Designing a minibinder for LnrL

A phenylalanine set in a loop, between a methionine and a leucine, marks the binding site on our target, the linearmycin resistance ATP-binding protein LnrL from Bacillota. None of these binders has been made or tested; their structures and binding effects are all computed.

Target sequence: MIELVNVNKTYNGKNKAVDNLNFSINSGEIFGFLGPNGAGKSTTIKMITGIIKADSGSIKIDGLDITENPIEVKKKIGYVPDSPDMFLRLKGIEYLNFMADVYDVTTEDRKARIDGLSKYFDMESALDDKIQSYSHGMRQKIVVMGALVHDPDVWILDEPMTGLDPKASYNLKEMMRKHADSGKTVFFSTHVLEVAEKLCDRIGIVSKGKIVFCGTINEMKQKLQEEGSSLEKMFLELIDDGDK

Starting binder, 70 residues: QNFDILVFSARRFDLDSEKVERVMQRAFDYGSDDDLREVLRLVGKGNAAGLSALLDKLEVQAKIQEAAAQ

This is the structural model for those sequences.
Amino acid sequence: MIELVNVNKTYNGKNKAVDNLNFSINSGEIFGFLGPNGAGKSTTIKMITGIIKADSGSIKIDGLDITENPIEVKKKIGYVPDSPDMFLRLKGIEYLNFMADVYDVTTEDRKARIDGLSKYFDMESALDDKIQSYSHGMRQKIVVMGALVHDPDVWILDEPMTGLDPKASYNLKEMMRKHADSGKTVFFSTHVLEVAEKLCDRIGIVSKGKIVFCGTINEMKQKLQEEGSSLEKMFLELIDDGDK
Amino acid sequence: QNFDILVFSARRFDLDSEKVERVMQRAFDYGSDDDLREVLRLVGKGNAAGLSALLDKLEVQAKIQEAAAQ
């Protein structure tokens, strides 16, 4: 469970990247953050993970305030950023072992989890190679694997489908569905309407640091039908507005 | 350079995020592969004093390499 109450973030005193955000993500659901690039999705994710500090408001993970319980909250989170560029000179296995070390995963548990994850993503033969030799899709796979090696209850994924081949994308979506169906929490960002519509139980649509809709996919479809519009039209309008 | 994973990991141990980013950046730009592995080892153990010492070494190395490139 993730809860944001009156969360704000301003850069350089004038760029309000996140403007009074209020939403919650229930255990047992996949929640998608949909919006154009620059709408505040990555900033929101970085605040939830504690990478950056909110200017005001509160953020809770499973009822624990992230500022009062930072160490305990971090153990619950599997975090996937959009790029692992600083690890390029390391081998895939060295990156996975680093992530396991951070979370005190035993040698036996990490071996079992790394073996399972690498088979699931067809990465067994690549782990002994430097990440700089990986395709973009392989780099995304290793980052996902590293986020999951400690078996986190709360998944927070920034544009996780980008660059994945169709098999890897399908496998990740299946993992996200199984994780939510087991009563756990999945939160991810996307700018791709089809991904949000087909995968999410609920969505938050973000524009210019504000949530302009939050609800189930069915609620969104009903609202758009009543207004004589479509999700595609709404998103195109948000893209045009965001580019300005 | 994307430091988000490293910063997220460092906050697990209440390490100074700016120092961790700088050590990693210096190791990436001016260090060996062994220096990169040492940054990860020190972050993974929450060793703030070790990170400070490694940063001092890498700052000297950066100055030497920058001077040689001119």

Each round makes substitutions in the template, the best design so far, and is compared with it. Of the residues named here, those numbered up to 45 are the binder's, and those from 46 onward are the target's.

1. Q: Does Arg11 to Gln, in helix 1, improve, impair or maintain binding? A: It likely improves it greatly. Arginine hydrogen-bonds to the backbone of target Gly50 and lies against Ile51. Glutamine keeps that bond and adds another to Lys74, a positive residue that plausibly prefers a neutral amide nearby to a second positive charge. Gln11 enters the template.

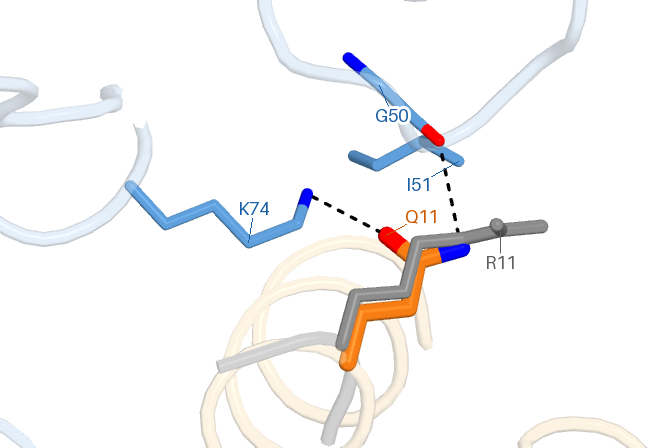
Arg11 to Gln, with the old side chain gray, the new one orange, and target Gly50, Ile51 and Lys74 blue. Each close-up shows one of several predicted models, with close polar atoms joined by dashes; the text goes by what most predictions agree on, which may be fewer bonds.

2. Q: Which way do Phe13 to His, in helix 1, and Leu36 to Tyr, in helix 3, shift affinity? A: Neither way; it is likely about unchanged. His13 adds a hydrogen bond to the backbone of target Val102, and Tyr36 one to that of Met86. Binder Asn2 loses its backbone bond to Asp85, which may offset these gains. The template stays.

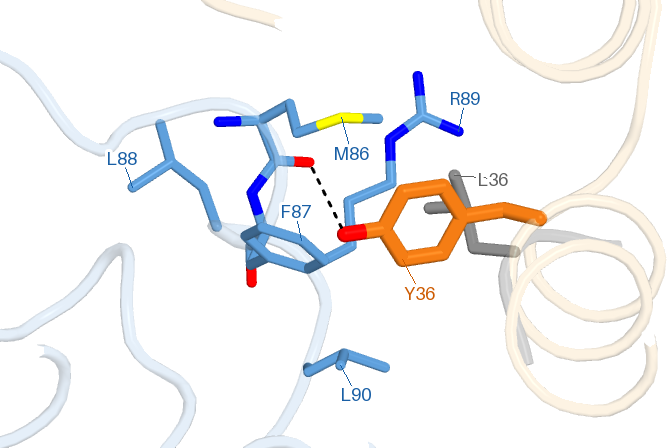
Leu36 to Tyr, beside the target loop from Met86 to Leu90.

3. Q: With Asp4 to Gln, in helix 1, and Leu40 to Met, in helix 3, does binding drop? A: Yes, it is predicted to drop. Gln4 trades a salt bridge with target Lys46 for a hydrogen bond to Tyr79, and binder Asn2 lets go of Ser83 and Asp85. Met40 keeps leucine's partners, so the lost charge pair is a reasonable suspect, though neither substitution is tried alone.

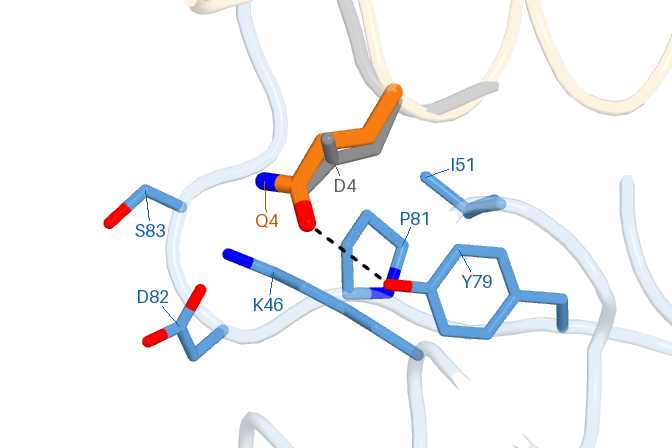
Asp4 to Gln, with target Lys46, Tyr79, Pro81 and Asp82.

4. Q: Do Ile5 to Tyr, in helix 1, and Asp33 to Phe, in helix 3, compromise binding? A: Yes, predicted binding is severely compromised. In the template, Ile5 nestles among target Pro81, Phe87, Tyr95 and Met99, while Asp33 forms salt bridges with Arg89 and Lys130. The variant cannot be placed reliably on the target, so crowding by tyrosine and the loss of charge are only possible causes.

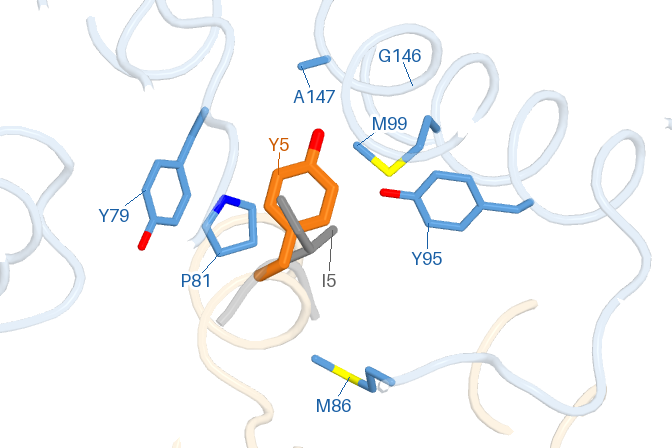
Ile5 to Tyr, with target Tyr79, Pro81, Tyr95 and Met99.

5. Q: Do Leu36 to Phe and Leu40 to Met improve, impair or maintain binding? A: They likely impair it. Position 36 still rests on target Arg89, and position 40 on Phe87, Leu90 and Phe98, so their own contacts do not explain the decline. Farther off, binder Asn2 again loses its backbone bond to Asp85.

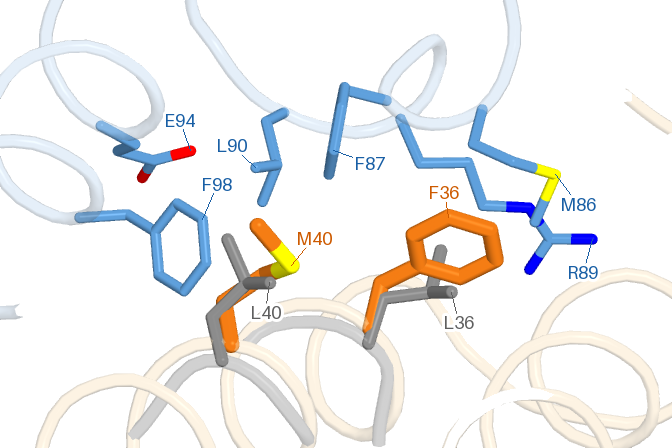
Leu36 to Phe and Leu40 to Met, with target Phe87, Arg89, Leu90 and Phe98.

6. Q: In which direction do Phe13 to His and Leu40 to Ala move affinity? A: Upward; it likely rises. His13 keeps the contact with target Val102 and bonds to its backbone. Ala40 retains only Phe98 of leucine's three partners. Since both Met40 variants fare worse, a small residue may sit more comfortably here, but the credit cannot be divided. Both substitutions join the template.

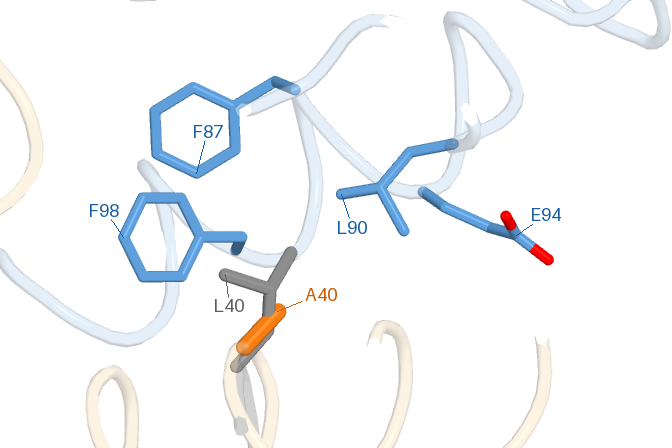
Leu40 to Ala, with target Phe87, Leu90, Glu94 and Phe98.

7. Q: With Asn2 to Leu, in the opening loop, and Arg12 to Lys, in helix 1, does binding drop? A: Yes, predicted binding drops steeply. Asn2 hydrogen-bonds to the backbone of target Ser83, whereas leucine finds no lasting partner. Lys12 preserves the salt bridge to Asp104, but the binder shifts and its Asp4 parts from Lys46. Either substitution could be responsible.

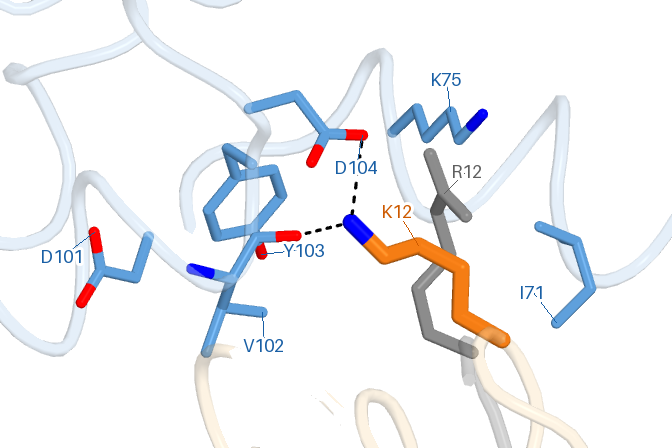
Arg12 to Lys, with the old binder overlaid on the new pose, near target Ile71, Lys75, Val102 and Asp104.

8. Q: Do Gln11 to Glu and Asp33 to Asn compromise binding? A: Yes, it is expected to suffer badly. Glu11 gains a salt bridge with target Lys74 but, lacking an amide donor, loses the bond to Gly50. Asn33 exchanges two salt bridges for a hydrogen bond to Arg89 and contact with Leu90. The new charge pair apparently cannot cover the losses.

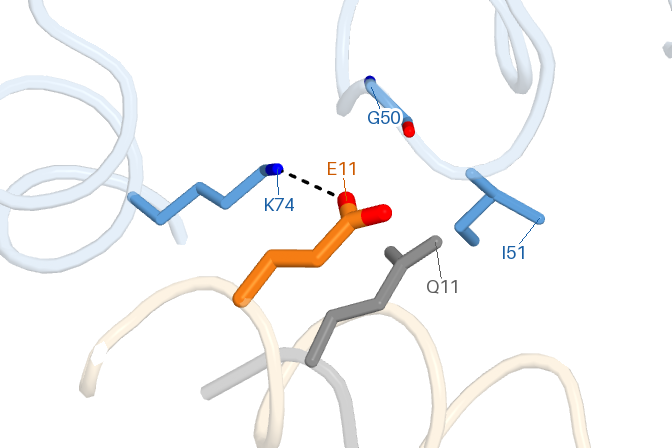
Gln11 to Glu, with target Gly50, Ile51 and Lys74.

9. Q: Do Ser9 to Phe, in helix 1, and Arg37 to His, in helix 3, improve, impair or maintain binding? A: They likely impair it greatly. The small serine fits against target Phe98 and Val102, while phenylalanine meets Val102 and Tyr103. His37, shorter and mostly neutral, gives up arginine's salt bridge to Glu94 and only grazes the target. Added bulk, lost charge or both may be to blame.

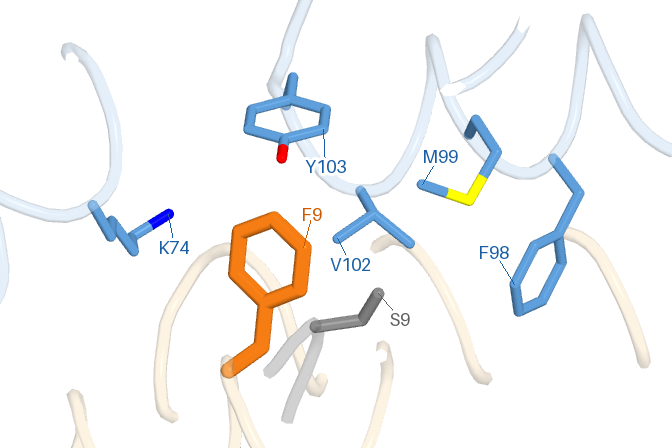
Ser9 to Phe, with target Phe98, Val102 and Tyr103.

10. Q: Which way does Arg12 to Glu shift affinity? A: Downward; it likely falls a long way. Arginine sits near positive target Lys75, so an acid might look attractive. But the reversal removes the salt bridge to Asp104 and the contact with Lys74, which seem to outweigh any repulsion relieved.

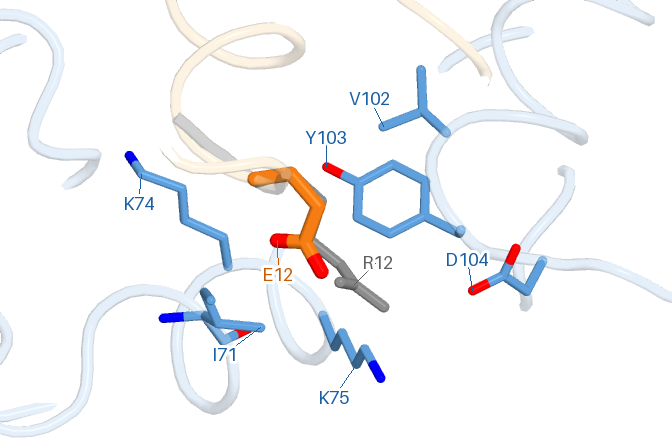
Arg12 to Glu, with target Lys74, Lys75, Val102 and Asp104.

11. Q: With Met24 to Asp, in helix 2, and Gly44 to Tyr, in helix 3, does binding drop? A: Yes, modelled binding drops sharply. Met24 covers target Met86 and Phe87, while Gly44 just brushes Phe98, Asp101 and Val102. A charge beside greasy residues, or a ring where there was no side chain, could be costly, but no trustworthy arrangement of the complex emerges to show which.

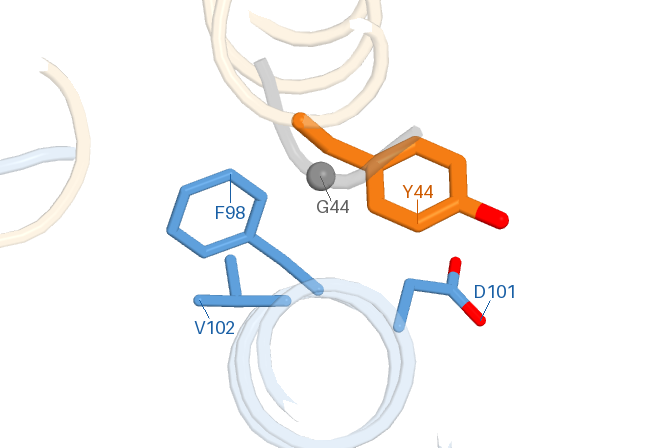
Gly44 to Tyr, with target Phe98, Asp101 and Val102.

12. Q: Do Phe28 to Ile, in helix 2, and Val43 to Ile, in helix 3, compromise binding? A: No, predicted binding is about the same. Ile28 stops leaning on target Arg89 but still touches Met86, and its backbone bond to Arg89 needs no ring. Ile43 meets Phe98 as valine does. The template is unchanged.

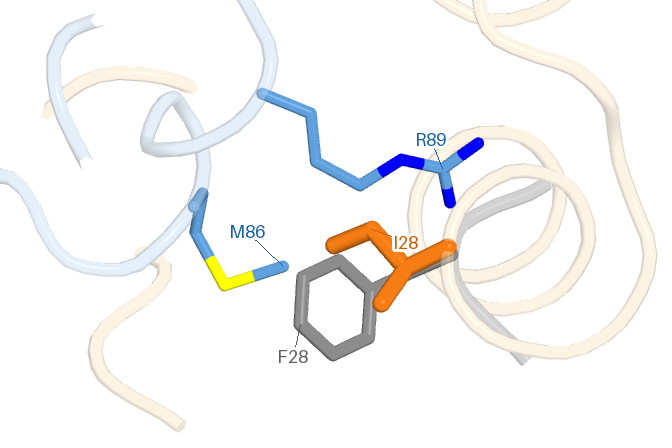
Phe28 to Ile, with target Met86 and Arg89.

13. Q: Does Arg12 to Lys alone improve, impair or maintain binding? A: It likely impairs it greatly. Lysine still pairs with target Asp104, but leaves Lys74 and Lys75 for Ile71. Along the helix, binder Asp4 loses Lys46 and Ile5 loses Pro81. Arginine's reach and flat guanidinium may therefore position the helix in a way that charge alone cannot. This substitution could account for round 7 by itself.

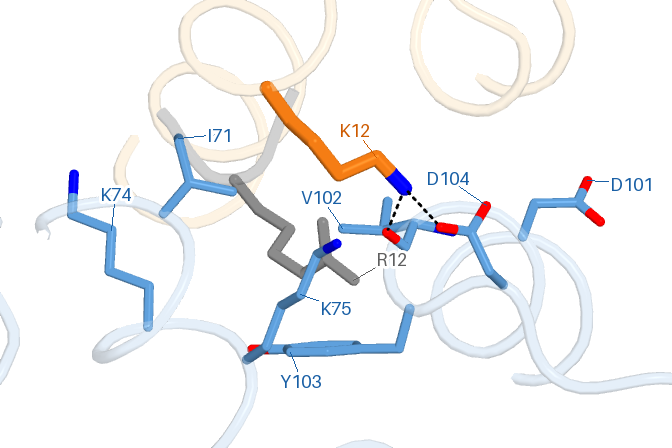
Arg12 to Lys, with target Ile71, Lys74, Lys75 and Asp104.

14. Q: In which direction do Ile5 to Val and Met24 to Ile move affinity? A: Downward; it likely falls steeply. Val5 no longer reaches target Tyr95, and Ile24 no longer reaches Phe87. Both remain hydrophobic, which suggests that length matters at one or both positions.

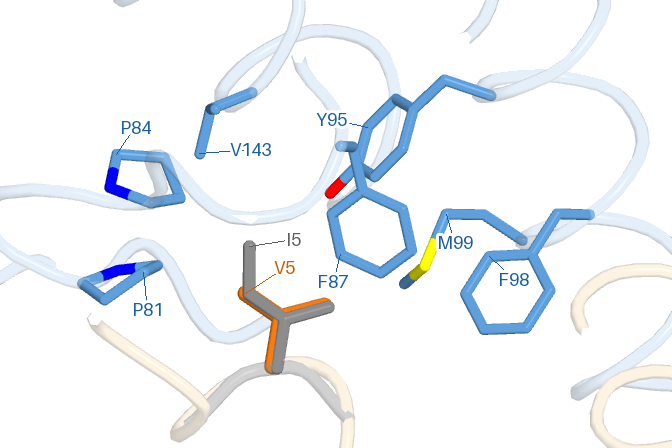
Ile5 to Val, with target Pro81, Phe87, Tyr95 and Met99.

15. Q: With Phe28 to Ile and Leu36 to Tyr, does binding drop? A: No, it is predicted to climb. Leu36 touches only target Arg89, whereas tyrosine spreads over Phe87, Arg89 and Leu90 and hydrogen-bonds to the backbones of Phe87 and Leu88. Ile28 all but withdraws from the target. Tyrosine looks the likelier contributor, yet each substitution also appears in a neutral pair (rounds 2 and 12), so context probably matters. Both enter the template.

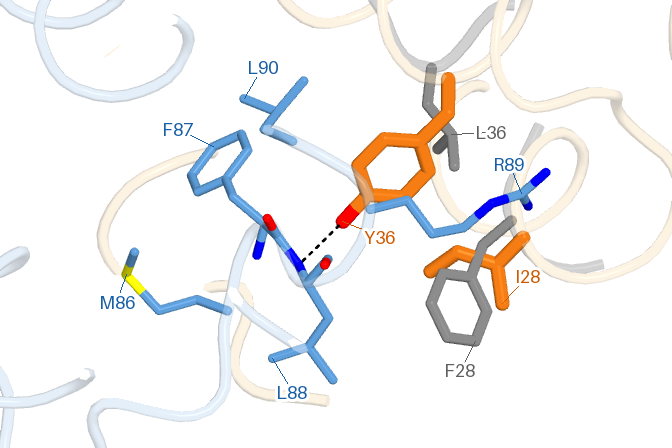
Phe28 to Ile and Leu36 to Tyr, beside the target loop from Met86 to Leu90.

16. Q: Does Lys45 to Met, in helix 3, compromise binding? A: No, it is expected to stay about level. The salt bridge with target Asp101 disappears, and methionine makes no consistent contact in its place. That bridge may be worth little because water competes for both charges. The template keeps Lys45.

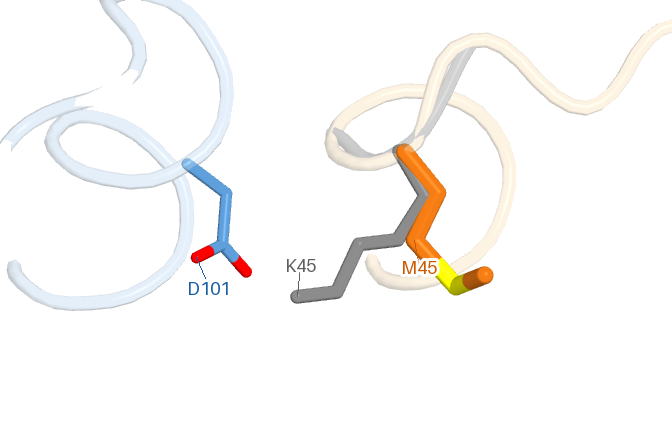
Lys45 to Met, with target Asp101.

17. Q: Do Gln11 to Trp and Gly44 to Lys improve, impair or maintain binding? A: They likely impair it greatly. Tryptophan lies against target Ile71, Lys74 and Tyr103 but forfeits both of glutamine's hydrogen bonds, and binder Arg12 comes away from Lys74 and Lys75. Lys44 gains a salt bridge to Asp101, though its bulk may carry a cost of its own.

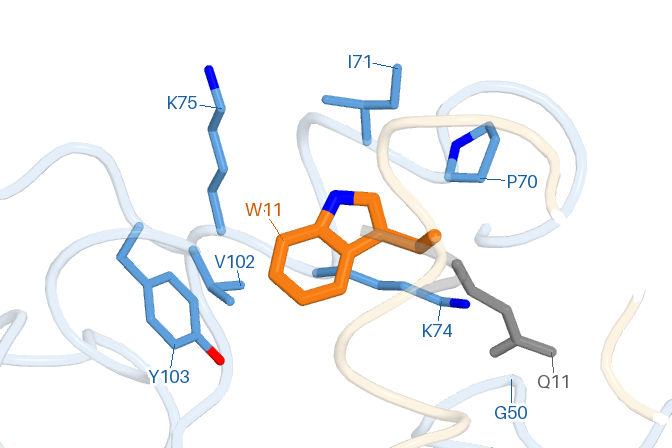
Gln11 to Trp, with target Gly50, Ile71, Lys74 and Tyr103.

The best design overall is that of round 15. It carries Gln11, His13, Ile28, Tyr36 and Ala40, and is predicted, with a confidently modelled interface, to bind far better than the start.

Final sequence: QNFDILVFSAQRHDLDSEKVERVMQRAIDYGSDDDYREVARLVGKGNAAGLSALLDKLEVQAKIQEAAAQ

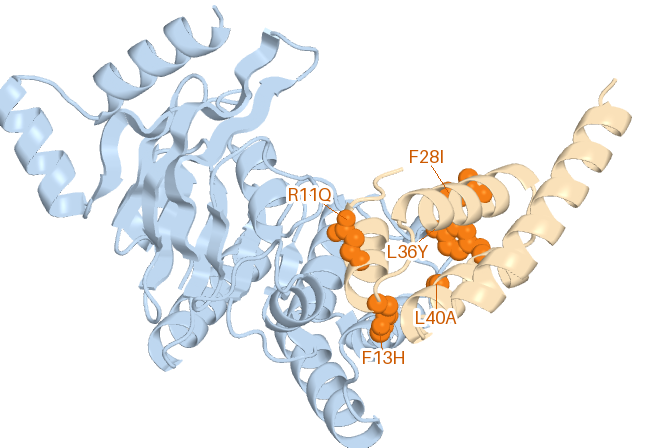
The final complex, with the target pale blue, the binder pale orange, and side chains that differ from the start as orange spheres.

So what does LnrL want from a binder? Along helix 1, the predictions favor isoleucine at position 5, in the hydrophobic patch around target Phe87, Tyr95 and Met99, with an acid at 4 facing Lys46 and a small residue at 9. Binder Phe8, never varied, lies against Thr49, Ile51 and Ile77. The clearest preferences, because single substitutions isolate them, are glutamine at 11 to link Gly50 and Lys74, and arginine at 12 to pair with Asp104.

Elsewhere, paired substitutions point more tentatively to methionine at 24 against target Phe87, an acid at 33 for Arg89 and Lys130, tyrosine at 36 to bond with the loop backbone, arginine at 37 for Glu94, and alanine at 40. Positions 13, 28, 43 and 45 tolerate the alternatives tried. The predictions argue against lysine or glutamate at 12 and, less certainly, against resizing Ile5, adding bulk at 9 or 44, or removing the charges at 4, 33 and 37.